Side-chain preferences of a nanobody against a Pelagibacterium luteolum receiver domain

The surface considered here lies mostly in the C-terminal half of a response regulator receiver domain-containing protein from Pelagibacterium luteolum. It spans strand, helix and loop segments and mixes charged with nonpolar side chains. The binder is a 123-residue nanobody (VHH), whose starting version has no reliably modelled position on the target. All structures and changes in binding described here come from computation, and none from experiment.

Target sequence: MIRVLYVEDESLLAISVEEVMESEGYRVQLAHDGDEGLELASSFNPQIIVTDYMMPRLDGLSMVRKLREAGVTVPVIVTTAVPEESLSPELQEQYDIYLGKPFTDAEIIDALRRFNVTV

Starting nanobody: QVQLQESGGGLVQAGGSLRLSCTASGRTLSRYTVGWFRQAPGKEREFVATVNHRGVVTDYADSVKGRFTISRDNAKNTVYLQMNSLKPEDTAVYYCAATRSRSLLSRDEYDYWGQGTQVTVSS

Structure prediction before any mutation:
Amino acid sequence: MIRVLYVEDESLLAISVEEVMESEGYRVQLAHDGDEGLELASSFNPQIIVTDYMMPRLDGLSMVRKLREAGVTVPVIVTTAVPEESLSPELQEQYDIYLGKPFTDAEIIDALRRFNVTV
Amino acid sequence: QVQLQESGGGLVQAGGSLRLSCTASGRTLSRYTVGWFRQAPGKEREFVATVNHRGVVTDYADSVKGRFTISRDNAKNTVYLQMNSLKPEDTAVYYCAATRSRSLLSRDEYDYWGQGTQVTVSS
């Protein structure tokens, strides 16, 4: 199973999206903020990261930048209501796929399927 | 602005291989999603393949899956399309295109286009 770290501070959304990903055969670990995401990236060893952008304390793209600085190259989907064109070029370098909120079940699964990830 | 130039086209027999290159001048492609498109005479331009700025997200038209491979070498500022098991229906002018967008709709949202290179596959 492909391992997905899903970083999302909204609990009901997180659980709902986790269920969708699991129903499609992904092994999902939730993280509820960016600091937990950093910790779990090392212990869970994800093959894909899906992260919200706007979260308190450590936002999702700053979390990814810290992971990149530590040598982590895992593919990243950013989920956010912030328009992509409003993100600075430096922020845009942190993710591989932008997925605007609100998104459908089909859209998140399609995004996950676009990565060249092997088990 | 990004100025794109395709190369590597030519005449090849069916079953053969070609590698197309897309190189940017004056600007680096390292922040861009790059795609390949093709247009046969009398037909609409169609999507062939795309690769994101890091090379970890790819997509292919169904008609070329398993035969074509898109890749990039950011140190050489170049994106490649390796075309294997070529068929006469692959005959077209091939265009590379670039965009900064990282949305799921990257098949349709390309800002910069090359002039094209001819690929002709004979039986």
């Amino acid at each position: 199973m492909i391992r997905v770290l899903y970083v999302e501070d909204e609990s009901l959304l997180a659980i709902s999206v986790e269920e969708v990903m699991e129903s499609e055969g992904y092994r999902v670990q939730l993280a509820h903020d960016g600091d937990e995401g950093l910790e779990l990236a090392s212990s869970f060893n994800p093959q894909i990261i899906v992260t919200d952008y706007m979260m308190p304390r450590l936002d999702g793209l700053s979390m990814v930048r810290k992971l990149r600085e530590a040598g982590v190259t895992v593919p990243v989907i950013v989920t956010t209501a912030v328009p992509e064109e409003s993100l600075s070029p430096e922020l845009q370098e942190q993710y591989d796929i932008y997925l605007g909120k609100p998104f459908t079940d089909a859209e998140i699964i399609d995004a996950l399927r676009r990565f060249n990830v092997t088990v | 602005q990004v100025q794109l130039q395709e190369s590597g086209g030519g005449l090849v027999q069916a079953g053969g291989s070609l590698r197309l290159s897309c190189t940017a001048s004056g600007r680096t492609l390292s922040r861009y999603t790059v795609g390949w498109f093709r247009q046969a005479p009398g037909k609409e331009r169609e999507f062939v393949a795309t690769v994101n700025h890091r090379g970890v997200v790819t997509d292919y038209a169904d008609s070329v899956k398993g035969r074509f491979t898109i890749s990039r070498d950011n140190a050489k500022n170049t994106v490649y399309l390796q075309m294997n098991s070529l068929k006469p229906e692959d005959t077209a002018v091939y265009y590379c295109a670039a965009t900064r967008s990282r949305s799921l709709l990257s098949r349709d949202e390309y800002d910069y286009w090359g002039q094209g290179t001819q690929v002709t596959v004979s039986s």

Residues are numbered sequentially along each chain, without an antibody numbering scheme. Each round makes substitutions in the best nanobody so far, called the reference, and is compared with it.

Round 1. Thr58→Val in CDR2 and Arg102→Trp in CDR3 together give a poorer predicted binder. The first replaces a hydroxyl with a methyl group, and the second exchanges a positive charge for a large aromatic ring. Neither design is placed with confidence, so contacts cannot explain the difference. The starting nanobody remains the reference.

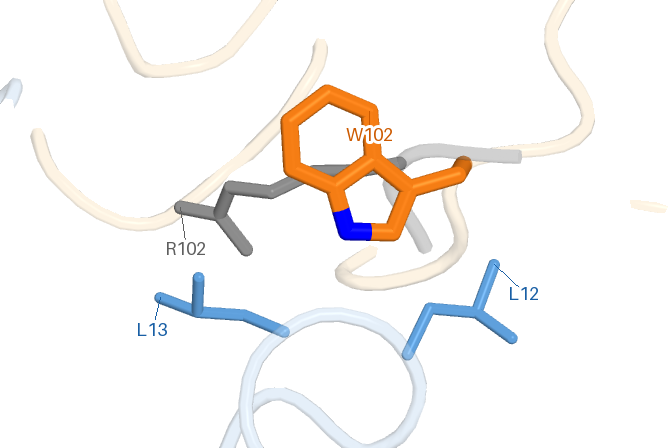
Arg102→Trp near target Leu12 and Leu13, with the old binder laid onto the new pose; in close-ups the old side chain is gray, the new one orange and target residues blue. Only one of the repeated predictions is pictured each time, with dashes for its possible hydrogen bonds; some don't hold up in repeat predictions, and the text doesn't count them.

Round 2. With Asn52→Asp and Asp59→Asn, both in CDR2, predicted affinity decreases. The pair moves a negative charge along the loop while preserving net charge. The binding mode is still uncertain, leaving no structural explanation, and both substitutions are dropped.

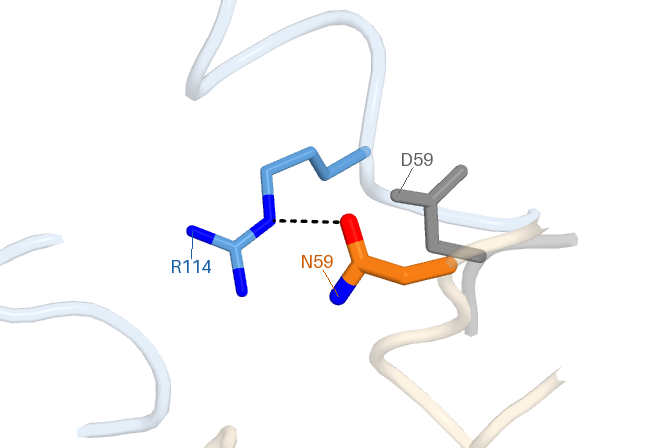
Asp59→Asn with target Arg114.

Round 3. Val57→Ala in CDR2 has a large positive predicted effect. The nanobody now adopts a well-defined pose, with Ala57 resting against target Ile97, Arg114 and Phe115. Valine branches close to the backbone, whereas alanine presents only a methyl group, so the smaller residue probably lets the loop approach a surface with little room to spare. This variant becomes the reference.

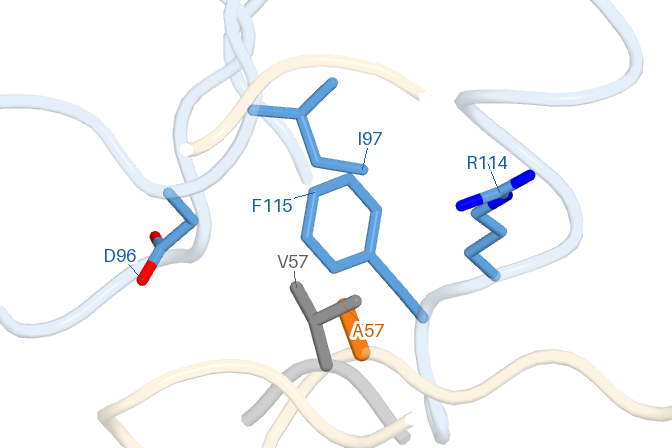
Val57→Ala with target Asp96, Ile97, Arg114 and Phe115.

Round 4. Combining Ala57→Pro with Leu104→Tyr in CDR3 yields a much poorer predicted binder. Pro57 only grazes target Arg114 and Phe115, and its neighbours Val56 and Thr58 lose their hydrogen bonds to target Asn116 and Arg114. Tyr104 keeps leucine's packing against target Ala111 and Arg114, extends it to Leu99, Glu107 and Asp110, and hydrogen-bonds to Tyr98, Asp110 and Arg114. Binder His53 and Arg54 also gain contacts, with target Glu93 and Asp96 respectively. A rigid proline may displace CDR2 at a cost these gains cannot repay, although the two substitutions are not separated here. Neither is kept.

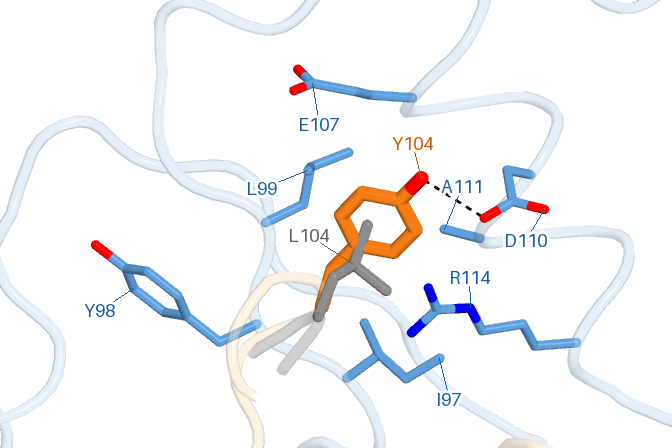
Leu104→Tyr with target Tyr98, Leu99, Glu107, Asp110, Ala111 and Arg114.

Round 5. Predicted affinity decreases sharply with Arg31→Glu in CDR1 and Val56→Gly in CDR2, and the pose becomes unreliable. In the reference, Arg31 forms a salt bridge with target Glu93, while Val56 lies against target Asp96 and Phe115 and shares a backbone hydrogen bond with Asn116. Glutamate would turn the attraction into repulsion, and glycine would remove the packing and loosen the loop. Either could account for the result, and the reference stands.

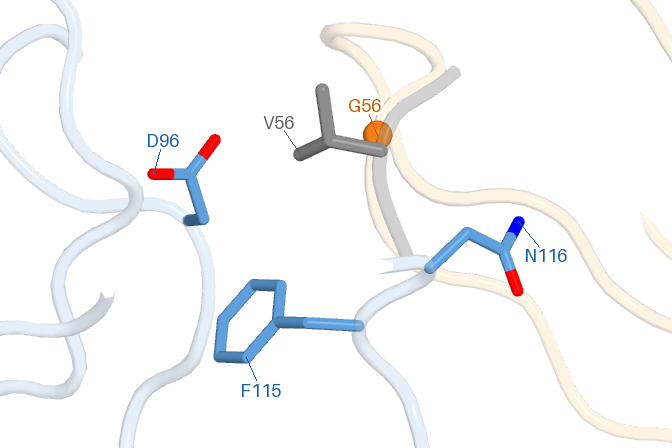
Val56→Gly with target Asp96, Phe115 and Asn116.

Round 6. For Arg54→Lys in CDR2, the predicted effect is strongly negative, and the model no longer settles on a pose. Arg54 forms a salt bridge with target Asp96 and a hydrogen bond to the backbone of Thr73, despite lying near the like-charged target Arg68. Lysine preserves the charge, so the loss suggests a need for arginine's reach and flat guanidinium group, which can donate hydrogen bonds in several directions. Arginine is retained.

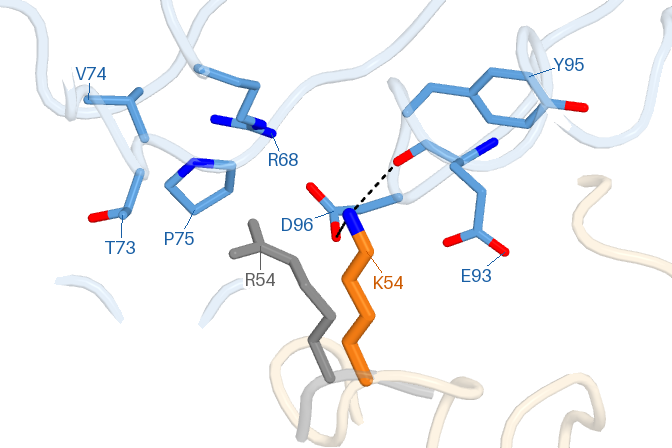
Arg54→Lys with target Arg68, Thr73 and Asp96.

Round 7. Ser101→Asn in CDR3 makes the nanobody a poorer predicted binder. The serine hydrogen-bonds to target Glu84, which asparagine scarcely reaches, although the backbone of binder Ser103 picks up a bond to it. In CDR2, Val56 and Thr58 lose their bonds to target Asn116, and Ala57 leaves Arg114. The longer amide apparently fits less well than a short hydroxyl and shifts the whole binder, so serine stays.

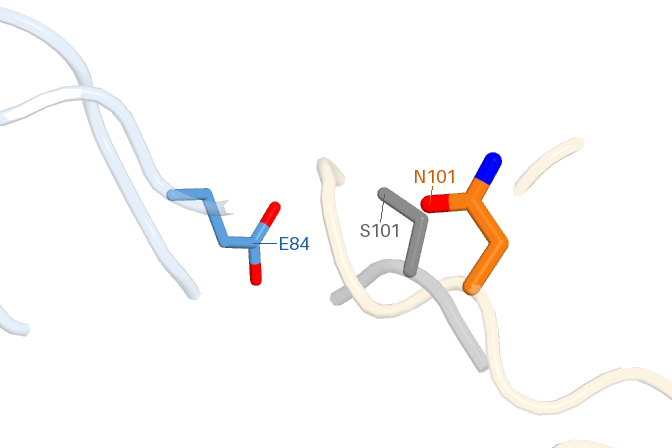
Ser101→Asn with target Glu84.

Round 8. Thr33→Asn in CDR1 brings a large decrease in predicted affinity. Neither residue consistently touches the target, but binder Ser101 and Arg102 lose their hydrogen bonds to target Glu84, and Ala57 loses its packing on Arg114. New contacts from binder Arg54 to target Asp96 and from Thr58 to Arg114 do not compensate. The effect seems indirect, perhaps because the β-branched threonine helps support the binding loops. The substitution is discarded.

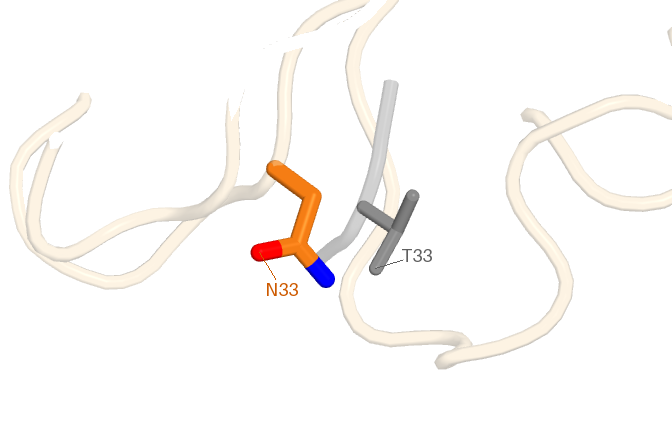
Thr33→Asn, with no target residue close enough to be drawn.

Round 9. The pair Thr58→Gln and Leu105→Ser produces a far poorer predicted binder with no dependable pose. In the reference, Thr58 makes a backbone-to-backbone hydrogen bond with target Arg114 and another bond to Asn116, whereas Leu105 in CDR3 only brushes Arg114. A longer, more flexible glutamine could upset the CDR2 arrangement, but a contribution from the serine cannot be excluded. The reference is unchanged.

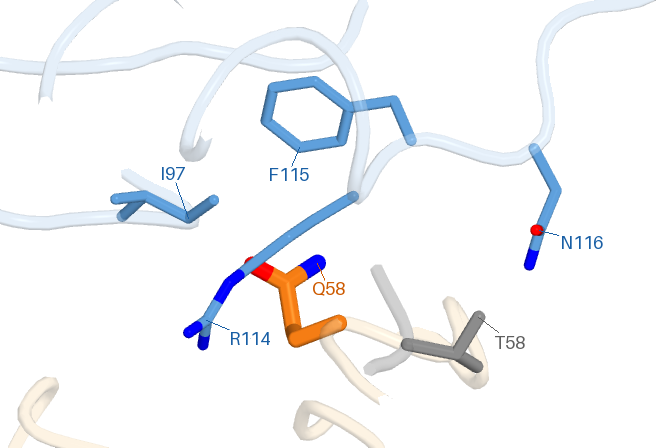
Thr58→Gln with target Ile97, Arg114, Phe115 and Asn116, the variant laid onto the earlier design's pose.

Round 10. When Arg102→Tyr accompanies Ser103→Thr in CDR3, the predicted effect is large and negative. Tyr102 preserves the bonds from the binder backbone to target Glu84 and Tyr98, along with packing on Tyr95, but merely rests against Gln92, whose backbone the arginine hydrogen-bonded. Thr103 turns a marginal contact with Glu84 into a hydrogen bond, and binder Arg54 gains packing on target Asp96. Losing a positive charge near an acidic patch may matter, though the contacts hardly explain so large a change. Both substitutions are set aside.

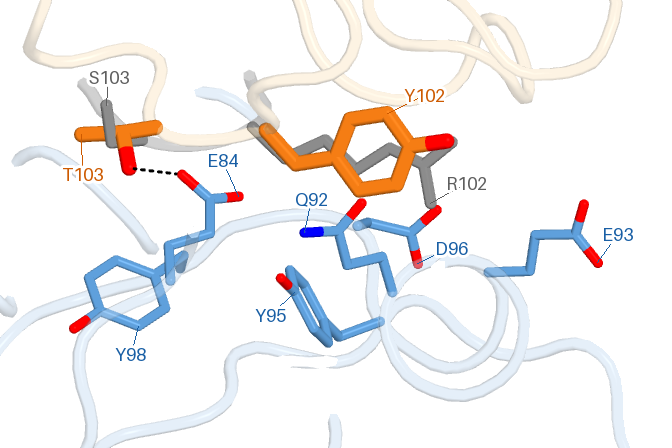
Arg102→Tyr and Ser103→Thr with target Glu84, Gln92, Tyr95 and Tyr98.

Round 11. His53→Trp with Val56→Thr in CDR2 decreases predicted affinity greatly and leaves the placement uncertain. His53 has only slight contact with target Tyr95 and Asp96, and a bulky indole may not fit there. Threonine resembles valine in shape but would bring a hydroxyl against target Phe115. Crowding and added polarity are both plausible causes, and neither substitution is carried forward.

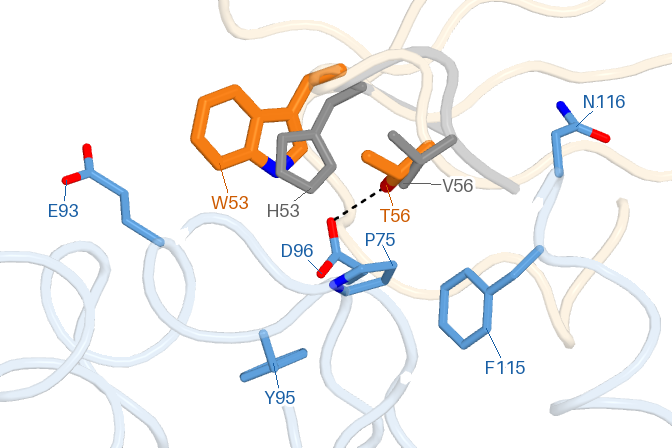
His53→Trp and Val56→Thr with target Pro75, Tyr95, Asp96, Phe115 and Asn116.

Round 12. His53→Tyr and Arg54→Ser together make a much poorer predicted binder, again without a trustworthy pose. Serine is uncharged and too short to reproduce arginine's links to target Asp96 and Thr73. Since even lysine fares badly at position 54, this loss could be explanation enough, and little can be concluded about Tyr53. The reference stays.

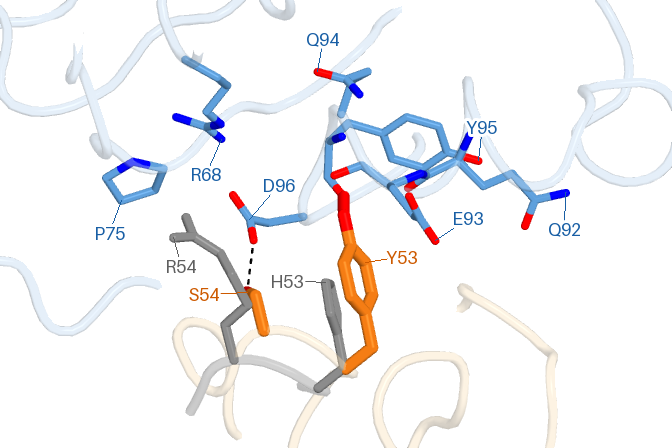
His53→Tyr and Arg54→Ser with target Arg68, Pro75, Tyr95 and Asp96.

Round 13. With Leu105→His in CDR3, predicted affinity increases. Leucine makes only a glancing contact with target Arg114, whereas histidine lies against target Glu107 and hydrogen-bonds to it. The adjacent binder Leu104 gains packing on target Ile97 and Leu99 and a backbone-to-backbone bond with Tyr98. The imidazole appears to suit this acidic edge of the site and to help seat CDR3 along the target strand. This design is the new reference.

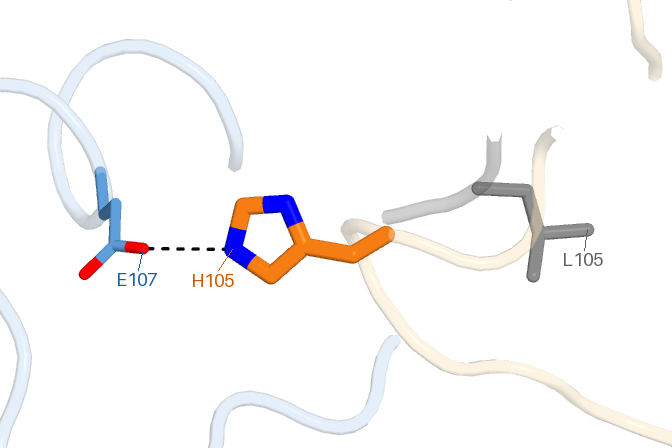
Leu105→His with target Glu107.

Round 14. The predicted effect of Thr33→Asn with Ala57→Val is strongly negative, and the defined pose disappears. Valine restores the branched side chain where alanine fits against target Ile97, Arg114 and Phe115, and Asn33 again has no known target contact to offer. Each is unfavourable in an earlier single comparison, so both may contribute. His105 evidently cannot offset them, and the reference holds.

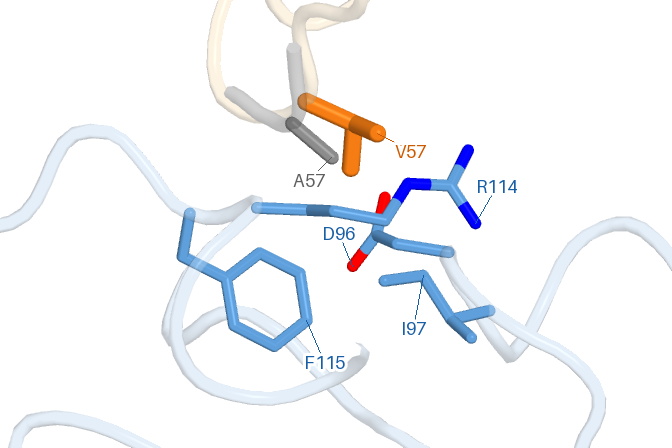
Ala57→Val with target Asp96, Ile97, Arg114 and Phe115.

Round 15. Arg100→Thr in CDR3 leaves predicted affinity essentially unchanged. Both side chains just skim target Gln92, and the only contact lost is between binder Leu104 and target Asp110. This arginine seems to contribute little, having no salt bridge to lose. Without a gain, the reference keeps Arg100.

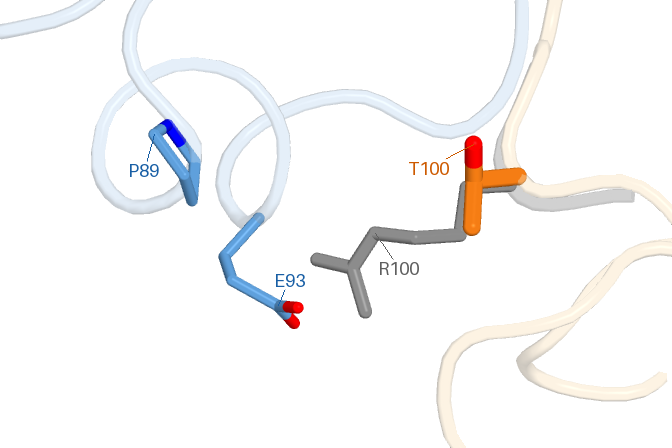
Arg100→Thr with target Pro89 and Glu93.

Round 16. Leu104→Phe is neutral in its predicted effect. Phenylalanine keeps the backbone-mediated bonds to target Tyr98 and Arg114 and the packing on Leu99, Glu107, Asp110, Ala111 and Arg114. Contact with Ile97 is lost, but so is a close approach of like charges between binder Asp59 and target Asp110. The site appears to accept either hydrophobic side chain, which also points towards proline as the main problem in round 4, though tyrosine is not tested alone. Leucine remains.

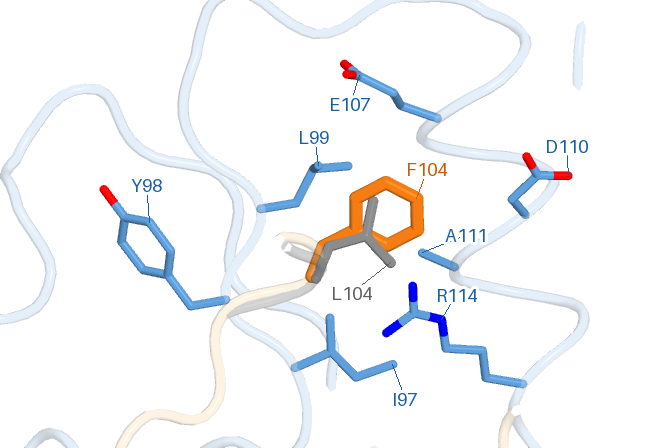
Leu104→Phe with target Ile97, Tyr98, Leu99, Glu107, Asp110, Ala111 and Arg114.

Round 17. Arg54→His together with Ser103→Lys causes a steep decrease in predicted affinity, and no convincing pose remains. Histidine is shorter than arginine and mostly neutral, so it is unlikely to bridge target Asp96 and Thr73. Ser103 lightly touches target Glu84 and Tyr98, and lysine might either attract the former or crowd the loop. Its effect cannot be separated from the loss of Arg54, and the pair is dropped.

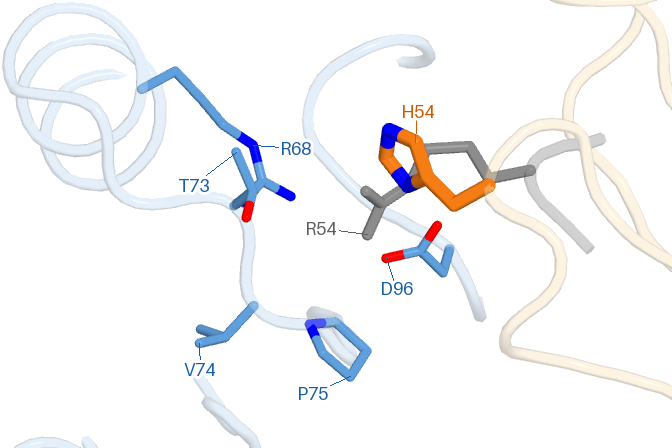
Arg54→His with target Arg68, Thr73, Pro75 and Asp96.

Round 18. Thr33→Val and Glu109→Lys in CDR3 give a better predicted binder. Val33, like threonine, has no lasting target contact, but it keeps the β-branched shape that asparagine lacks. Glu109 is also clear of the target, while Lys109 comes just within reach of target Glu84. The charge reversal may favour this acidic region, and valine may support the loops, but neither can be credited alone. Both are kept.

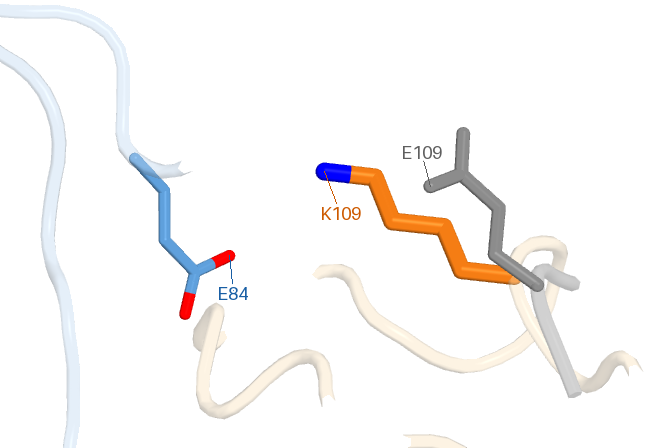
Glu109→Lys with target Glu84.

The best design overall is that of round 18, carrying Thr33→Val, Val57→Ala, Leu105→His and Glu109→Lys. It is a far better predicted binder than the starting nanobody, and its interface is modelled with confidence.

Final nanobody: QVQLQESGGGLVQAGGSLRLSCTASGRTLSRYVVGWFRQAPGKEREFVATVNHRGVATDYADSVKGRFTISRDNAKNTVYLQMNSLKPEDTAVYYCAATRSRSLHSRDKYDYWGQGTQVTVSS

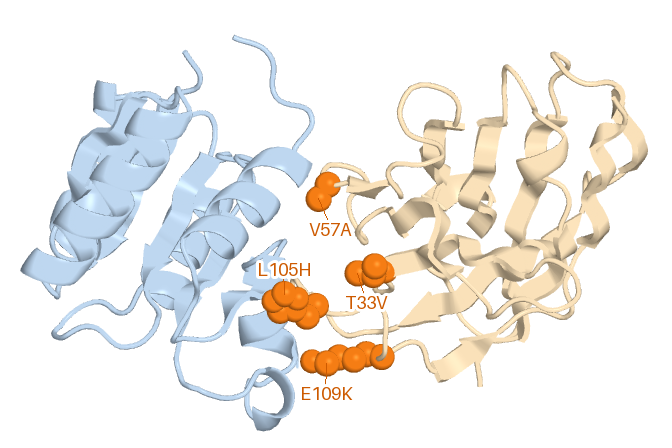
The final complex, with the target pale blue, the binder pale orange and side chains that differ from the start as orange spheres.

The predictions favour a binder whose CDR2 lies close against target residues 114 to 116. This calls for a small alanine at binder position 57, flanked by Val56 packing on target Pro75 and Phe115 and by Thr58 bonding to Arg114 and Asn116. Arginine is preferred at position 54, where it links target Asp96 and Thr73. The final model also pairs binder Asn52 with target Asp96, Asp59 with Arg114 and Arg31 with Glu93, although these residues, like Val56, Thr58 and Arg102, are changed only in combinations.

In CDR3, the predictions favour a short hydroxyl at position 101 for target Glu84, leucine or phenylalanine at 104 between target Leu99 and the helix bearing Ala111, and histidine at 105 for Glu107. Binder Arg102 adds contacts with target Glu84, Gln92, Tyr95 and Tyr98, while position 100 tolerates threonine. Valine at 33 and lysine at 109 are favoured as a pair. The choices to avoid, on these predictions, are valine and probably proline at 57, asparagine at 33 or 101, and replacement of Arg54, even by a residue of the same charge.